A phenylalanine on a helix of the target, a PfkB domain-containing carbohydrate kinase from Chloroflexota, offers its ring to a 93-residue minibinder. Around it lie more aromatic side chains and a rim of polar and charged ones.

The target: MSTGELKSTTPFLRFAVAGSLTRDYLVLPDGRVAVDILGGNLLYTAAGIALWDEAIGLLARISEDYPQEWLHQIKARGMDIRGIQVDIEPLEQRNFIAYPMLDQVAYDNPLAHFSRVGKPFPKSLLGYQPKNPGSINLMSQDTALRFKDIPFDFFDVTAAHICAMDYPSQTRLPSYLRQGHVATISLQASDDYMGSIYWERIGTVLKGINAFICTEKQIRNLFLGRSSDLWEMAEALTAFGTEFVVILTNNRRYFLYDQITKRKYEIPAYTTEIIDPTGSLESFCGGFLAGLRSHHQPLLSAMQGSISASITQEGIGPFYCMDSLPRLVNARLESLKLSVIQV

The starting binder: MSEKDREAEEELFRKFLRFLLKRLAEIIELIRRGKSGEREARKQARKAIFMIDLFIPDIENNDYKKFLREIIGKVSNGDFREAYEEIEKELER

Co-folded model of the target and the binder:
């Protein structure tokens, strides 16, 4: 091999996203069901980025039996799948979500929910065991992404997002990526540690994180007995070194705290007919990161996130928003600018 | 360790070495800039050493580990061109 050249023609990536790939079983608010479809917080986030930008590398671990045709579909959407690692050990990748009402989510009892909407229970969901949050071993390495799982070209990205996933991955991946060229890392909170008993661990999660995204329920659980004011909670988290905290409130607004300027913004969800709420916060994270990478303006970035989430909710599956017309996206963004509130 | 596993490990090791060449080339270019690049070159050198330390536990071949530890020594001493040349030589084997 020639030794005189220091340059490479490898693909240029702008974003790395780490998370999970799933086989989704959805019972939607209007009674429709989706049975064994492509899913995962990884893809909703990546599609949220793809609405605004490109060159997205994906990091995940999958079972050997995860459908190869779905990997082809992901690649056909222009995403770099070299970081999707096949595990030797089986992984449960089925995921059940039901929405008995638009503002209500359920993760258990799939038989009851399929029956409730008058749909047959899928054979492929037999034996599914919902996750039990109360019995999670937070320190388990079983699903953790390792340094070697990151394709070496992925260290060239300048922006990265870490989806809700196991605690070891969320706490280690930022330190790995910081050894490359990453400037901006965002992270979506996992339910696994968003509780007051894990208060002593939140600083480790936030280390090296530029933006932390969570729900009102999650942050209230974390601050139980310490604070009841969402803005105080957001500000307190920035003490661990994060620049931006985003809270999706119970009233479907995004609270954005910008530690650099000390400013507080409320960004509404763009009003739309919601077909499927699945993956909307993940898609928000994608649009937000795309904005942060491109122009570094946190308020505009949060509006991009809100638009990504709104379009994702209008259809089923992670790729629905990627088929949106650019004029619709731009029109929604301009309309949303009129509704932002500086607190 | 199966023969298939040994072949996969060798491929991973060689990929990591090519990555290290890229990182060392960046460091060497920073040094060529003189004073303006020297502080950043030292920062990038520390990052390269950290990545090697993260990689070593992911492999089992003791000869690969020994080689990588020798590279750490060279990078720590500022011998970036020597480290670069040794990696090139290893890739040619």
């Amino acid at each position: 091999m020639s030794t005189g050249e220091l340059k490479s023609t490898t693909p240029f990536l702008r974003f790395a996203v780490a998370g999970s790939l799933t086989r989704d079983y959805l019972v939607l608010p209007d009674g429709r069901v989706a049975v064994d479809i492509l899913g995962g917080n990884l893809l909703y986030t990546a599609a949220g980025i793809a609405l605004w930008d490109e060159a997205i590398g994906l990091l995940a671990r999958i079972s050997e039996d995860y459908p190869q045709e779905w990997l082809h579909q992901i690649k056909a959407r222009g995403m770099d799948i070299r970081g999707i690692q096949v595990d030797i050990e089986p992984l449960e990748q089925r995921n059940f979500i039901a929405y008995p009402m638009l503002d209500q989510v359920a993760y258990d009892n799939p038989l009851a929910h399929f029956s409730r909407v008058g749909k047959p229970f899928p054979k492929s969901l037999l034996g599914y065991q919902p996750k039990n949050p109360g019995s999670i071993n937070l320190m388990s390495q079983d699903t953790a992404l390792r340094f070697k799982d990151i394709p070496f070209d992925f260290f060239d990205v300048t922006a990265a997002h870490i989806c809700a996933m196991d605690y070891p991955s969320q706490t280690r991946l930022p330190s790995y990526l910081r050894q490359g060229h990453v400037a901006t890392i965002s992270l979506q909170a996992s339910d696994d540690y968003m509780g007051s008993i894990y208060w002593e661990r939140i600083g480790t999660v936030l280390k090296g994180i530029n933006a932390f995204i969570c729900t009102e329920k999650q942050i209230r659980n974390l601050f139980l007995g310490r604070s009841s004011d969402l803005w105080e909670m957001a500000e307190a988290l920035t003490a661990f070194g994060t620049e931006f905290v985003v809270i999706l409130t119970n009233n479907r607004r995004y609270f954005l705290y910008d530690q650099i300027t000390k400013r507080k913004y409320e960004i509404p969800a763009y009003t739309t007919e919601i077909i499927d709420p699945t993956g909307s916060l993940e898609s928000f994270c994608g649009g937000f990161l795309a904005g942060l990478r491109s122009h570094h303006q946190p308020l505009l970035s949060a509006m991009q996130g809100s638009i990504s989430a709104s379009i994702t909710q209008e259809g089923i599956g992670p790729f629905y928003c990627m088929d949106s017309l650019p004029r619709l996206v731009n029109a929604r963004l301009e309309s949303l600018k009129l509704s932002v509130i500086q607190v | 360790m199966s023969e298939k596993d040994r072949e996969a490990e060798e491929e991973l090791f060689r990929k990591f070495l090519r990555f290290l060449l890229k990182r060392l080339a960046e460091i060497i270019e920073l040094i060529r800039r003189g004073k303006s690049g020297e502080r950043e070159a030292r920062k990038q050198a520390r990052k390269a050493i950290f990545m090697i330390d993260l990689f070593i536990p992911d492999i089992e071949n003791n000869d690969y580990k020994k080689f990588l530890r020798e590279i750490i020594g060279k990078v720590s001493n500022g011998d970036f061109r020597e480290a670069y040349e040794e990696i090139e030589k290893e890739l040619e084997r």

That ring is the target's F152. Binder helix 1 meets it with L12, K15, F16 and F19, while helix 2 lies along the target's F147 and Q179. Each variant is compared with the parent sequence, meaning the best design up to that point. Nothing here has been measured: every structure and every effect on binding comes from computational prediction.

## Position 50, phenylalanine to methionine

Relative to the parent sequence, is the F50->M variant a tighter or a looser binder? Tighter, by prediction. On helix 2, F50 rests against the target's Q179, and methionine keeps that contact. A flexible chain may settle beside glutamine more easily than a rigid ring, though the contacts themselves do not explain the gain. M50 is carried forward.

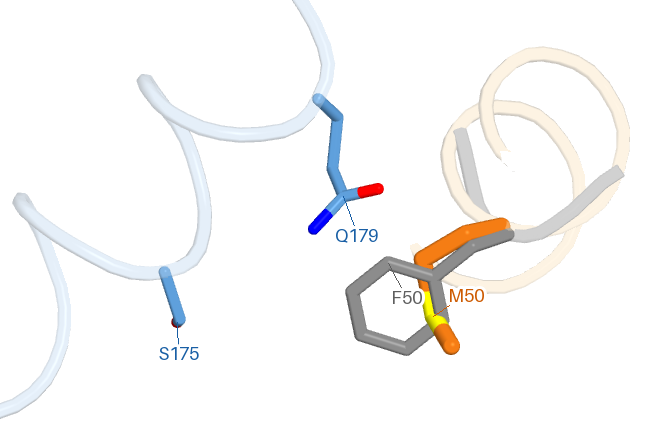
F50->M near the target's S175 and Q179, with the old side chain in gray, the new one in orange and target residues in blue. The close-ups each come from a single predicted structure, whose polar contacts are dashed; the discussion ignores those that don't recur across predictions.

## Position 16, phenylalanine to tyrosine

Does F16->Y hurt binding? Yes, it is predicted to hurt badly. In the parent sequence, this helix 1 ring lies against the target's F152; with tyrosine, the binder cannot be placed reliably at all. The only addition is a hydroxyl, so we may infer that these greasy surroundings offer it too little room or no hydrogen-bonding partner. F16 stays.

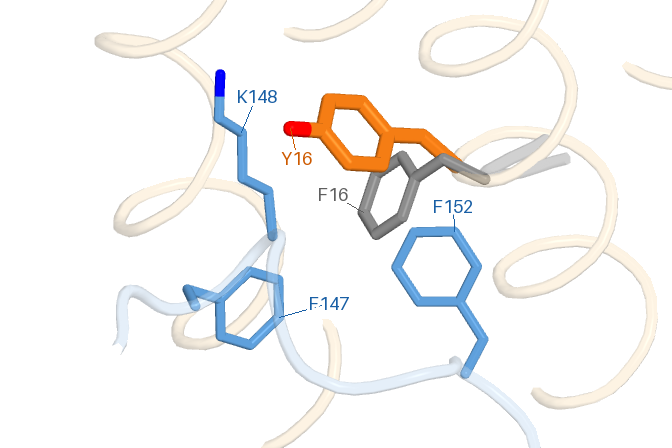
F16->Y laid onto the parent's pose, with the target's F147, K148 and F152.

## Position 47, lysine to threonine

How does K47->T compare with the parent sequence? It probably underperforms by a wide margin. K47 reaches from helix 2 to hydrogen-bond with the backbone of the target's R178 and lie along Q179. Threonine loses the bond and only grazes Q179, presumably because it is too short. The binder's D58 gains a backbone hydrogen bond to the target's K148, but that is evidently poor compensation, and we keep K47.

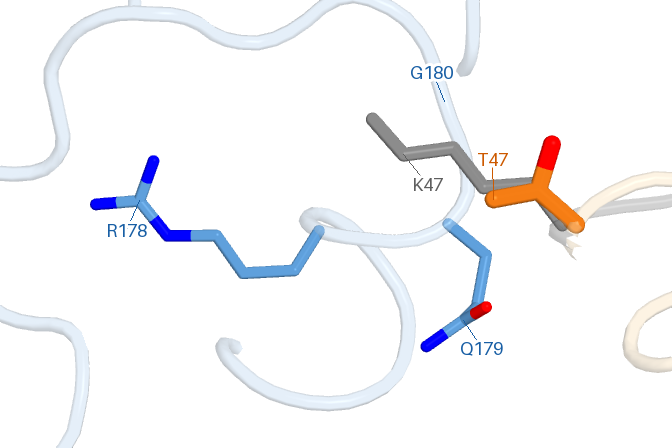
K47->T beside the target's R178, Q179 and G180.

## Position 15, lysine to isoleucine

Would K15->I hurt how the binder sticks to the target? Yes, a large loss is predicted. Both lysine and isoleucine touch the target's F152 from helix 1, so the contacts leave this unexplained. Perhaps lysine's flexible stem fits the ring better, or its charge suits the nearby acidic residues of the target. The lysine remains.

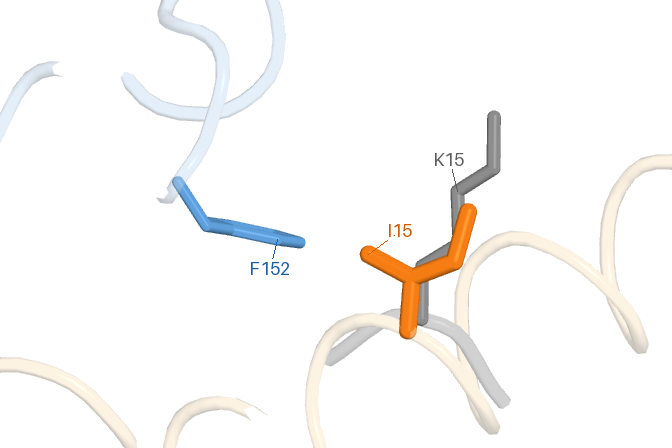
K15->I next to the target's F152.

## Position 54, leucine to valine

Is the L54->V variant tighter or looser than the parent sequence? Much looser, as modelled. L54 on helix 2 spans the target's F147 and Y176, whereas valine, one carbon smaller, reaches only F147. Although the binder's R23 picks up a contact with the target's H181, the likely cost is a gap beside Y176. Valine is also less comfortable in a helix. L54 is retained.

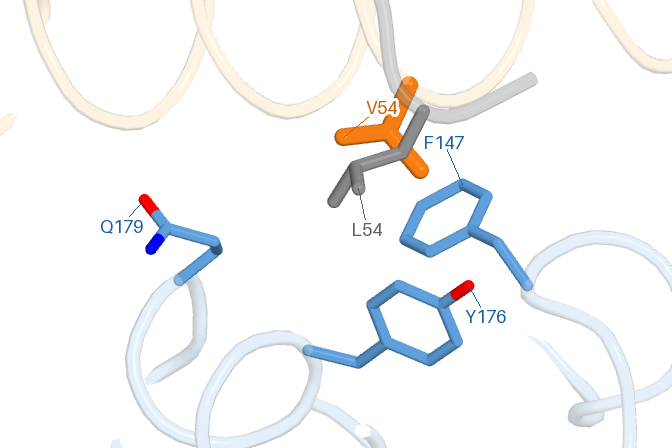
L54->V among the target's F147, Y176 and Q179.

## Position 51, methionine to glycine

Does M51->G weaken binding? Yes, and the computed loss is large. From helix 2, methionine fills the space among the target's F147, F155 and Q179. Glycine makes a backbone hydrogen bond to Q179, and the binder's L54 now touches that glutamine too, but nothing replaces the methionine against the rings. An emptied pocket and a floppier helix are both plausible causes. We stay with M51.

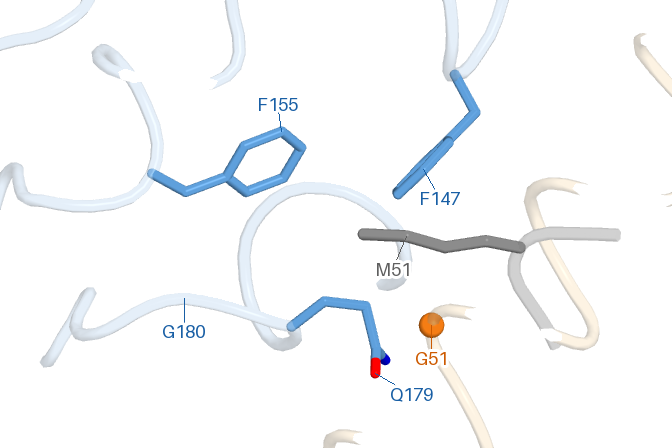
M51->G with the target's F147, F155, Q179 and G180.

## Position 55, phenylalanine to arginine

How should we rate F55->R against the parent sequence? It probably falls far short. F55 on helix 2 touches both F147 and F152 of the target, and with arginine there the prediction finds no dependable binding arrangement. Arginine can stack on aromatic rings, but here it likely fits poorly and brings a charge into an oily cluster. The mutation is dropped.

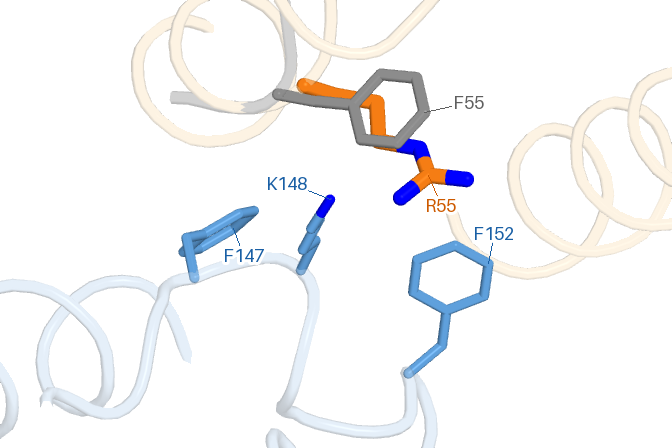
F55->R facing the target's F147, K148 and F152.

## Position 19, phenylalanine to tyrosine

Would F19->Y hurt the binder's hold? No, it should help. F19 on helix 1 contacts the target's F152 and F155. Tyrosine keeps F152, gives up F155 and forms a hydrogen bond with the target's D156. Compare position 16, where the same mutation fares so badly: here the hydroxyl finds a carboxylate to accept its hydrogen, which plausibly makes the difference. Y19 joins M50 in the parent sequence.

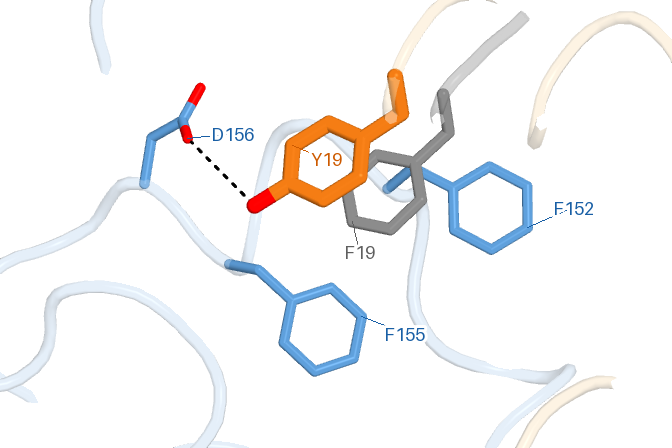
F19->Y near the target's F152, F155 and D156.

## Position 35, lysine to glycine

Does K35->G give a tighter or a looser binder? Neither; predicted affinity about matches the parent sequence. Position 35 belongs to helix 2 but makes no lasting contact with the target as either residue. Removing this side chain therefore takes nothing direct from the interface, unlike the glycine at position 51. With no gain to keep, K35 stays.

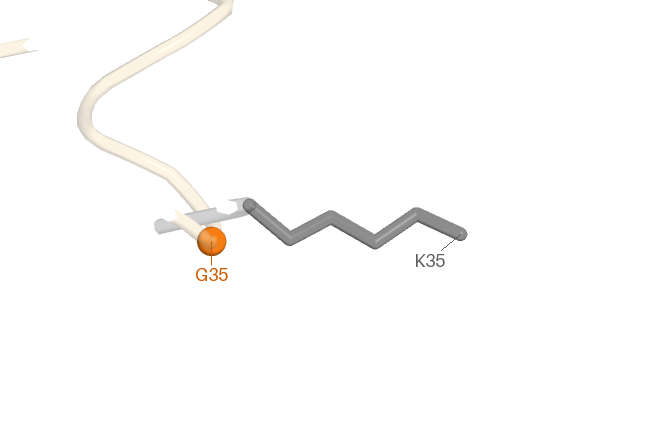
K35->G, with no target residue close enough to be drawn.

## Position 25, alanine to leucine

Does A25->L hurt binding? Yes, severely, according to the prediction. A25 on helix 1 just brushes the target's L6, and with leucine no convincing complex emerges. A light contact need not mean spare room: the larger side chain may collide with the target's loop or disturb the binder's own fold. Alanine is kept.

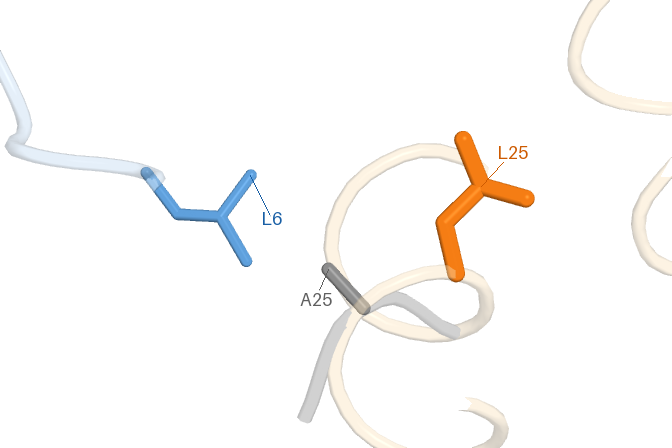
A25->L laid onto the parent's pose, beside the target's L6.

## Position 15, lysine to tyrosine

How does K15->Y measure up to the parent sequence? It probably underperforms. Where lysine touches only the target's F152, tyrosine lies against P151, F152 and D153, and hydrogen-bonds to the backbone of F152 and D153 as well as the D153 side chain. These richer contacts do not account for the result. The predicted loss is milder than with isoleucine, but both mutations remove a positive charge near the target's aspartates, which may be their shared cost. K15 remains.

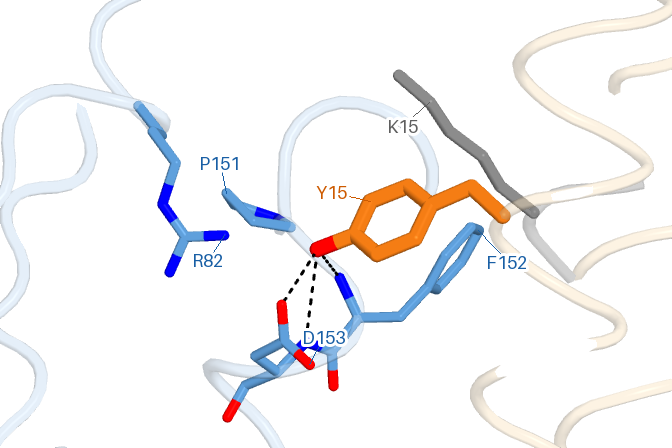
K15->Y with the target's R82, P151, F152 and D153.

## Position 22, lysine to valine

Would K22->V loosen the binder's grip? Yes, it is expected to do so sharply. K22 on helix 1 forms a salt bridge with the target's D156, while valine, short and uncharged, makes no steady contact. Losing that ion pair is the natural explanation, and it suggests that the hydrogen bond from the binder's Y19 is not enough for this aspartate. We keep K22.

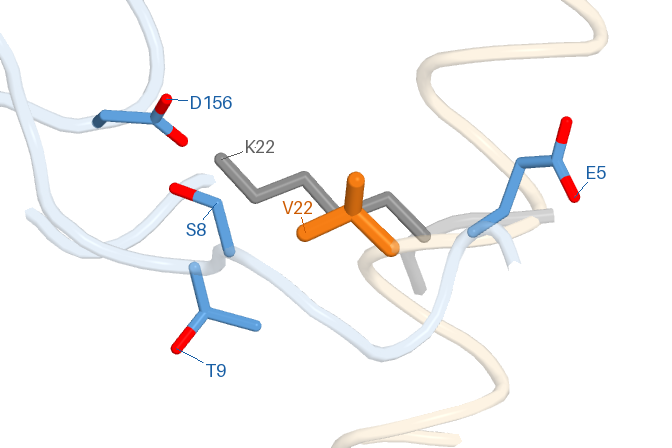
K22->V near the target's E5, S8, T9 and D156.

## Position 55, phenylalanine to tryptophan

Is the F55->W variant a tighter or a looser binder? Far looser, by prediction. Tryptophan keeps the target's F147 but loses F152, the binder shifts on the target, and its D58 loses the hydrogen bond to the backbone of the target's K148. The larger ring seems not to fit. Taken with arginine, this suggests a space closely matched to phenylalanine in size and character, so F55 stays.

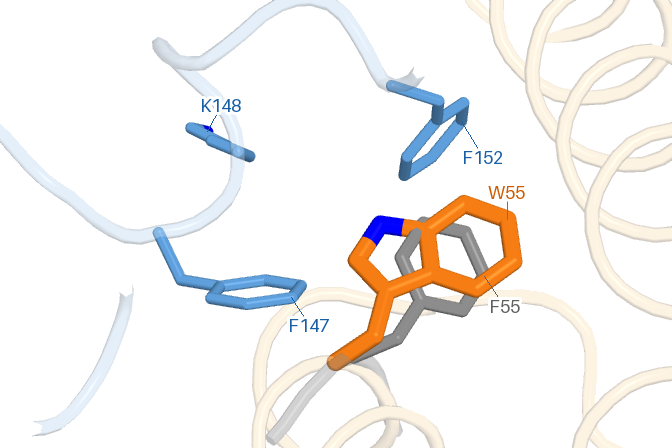
F55->W facing the target's F147, K148 and F152.

## Position 57, proline to glutamate

Does P57->E hurt binding? No, it is predicted to help. Neither residue holds a steady contact with the target from this spot on helix 2, so the changes appear elsewhere. The binder's F16 now reaches the target's F147, Y19 settles against D156, and D58 gains a hydrogen bond to the backbone of F147. Proline restricts the backbone and lacks an amide hydrogen, so replacing it may let the helix seat its neighbors better. E57 is carried forward.

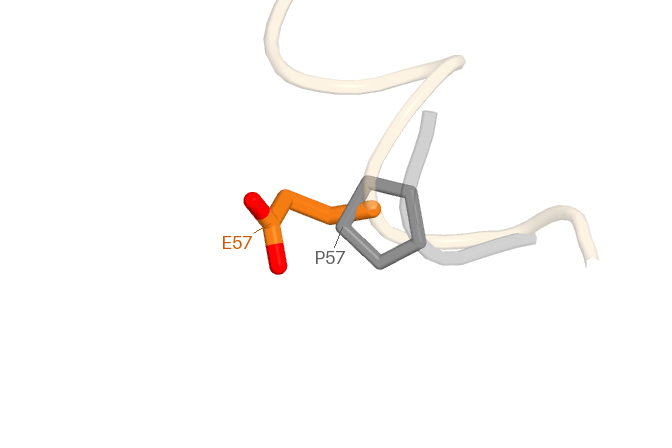
P57->E, with no target residue near enough to be drawn.

## What the target asks of a binder

The best design combines F50->M, F19->Y and P57->E. It is predicted to bind far better than the starting design, with a confidently modelled interface.

Its sequence: MSEKDREAEEELFRKFLRYLLKRLAEIIELIRRGKSGEREARKQARKAIMMIDLFIEDIENNDYKKFLREIIGKVSNGDFREAYEEIEKELER

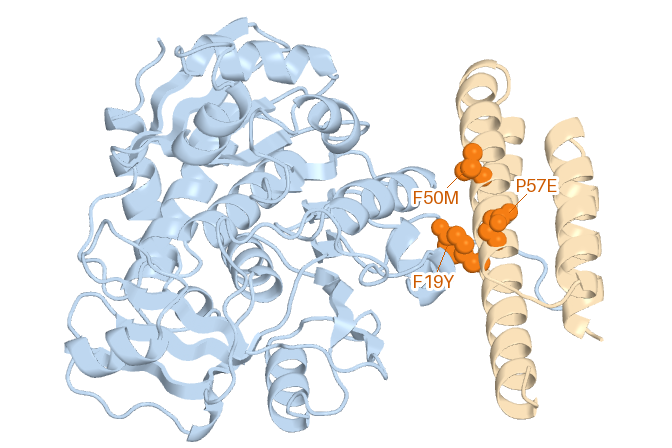
The final complex, with the target in pale blue, the binder in pale orange and the side chains that differ from the start as orange spheres.

The predictions favor a closely fitted hydrophobic center over the target's F147, F152, F155 and Y176. On the binder, that means phenylalanine at 16 and 55, methionine at 51 and leucine at 54, with methionine at 50 beside the target's Q179. The binder's L12, E26 and D58 also contribute contacts, though no variant tests them.

At the rim, the predictions favor side chains long enough to reach a polar partner: Y19 and K22 for the target's D156, and K47 for the backbone of its R178. They also prefer lysine at 15, alanine at 25, and glutamate over proline at 57.

What they disfavor is a hydroxyl at 16, charge or extra bulk at 55, a large side chain at 25, smaller residues at 51 and 54, and the loss of the lysines at 15, 22 and 47. Additional contacts alone, as tyrosine at 15 shows, do not guarantee better predicted binding.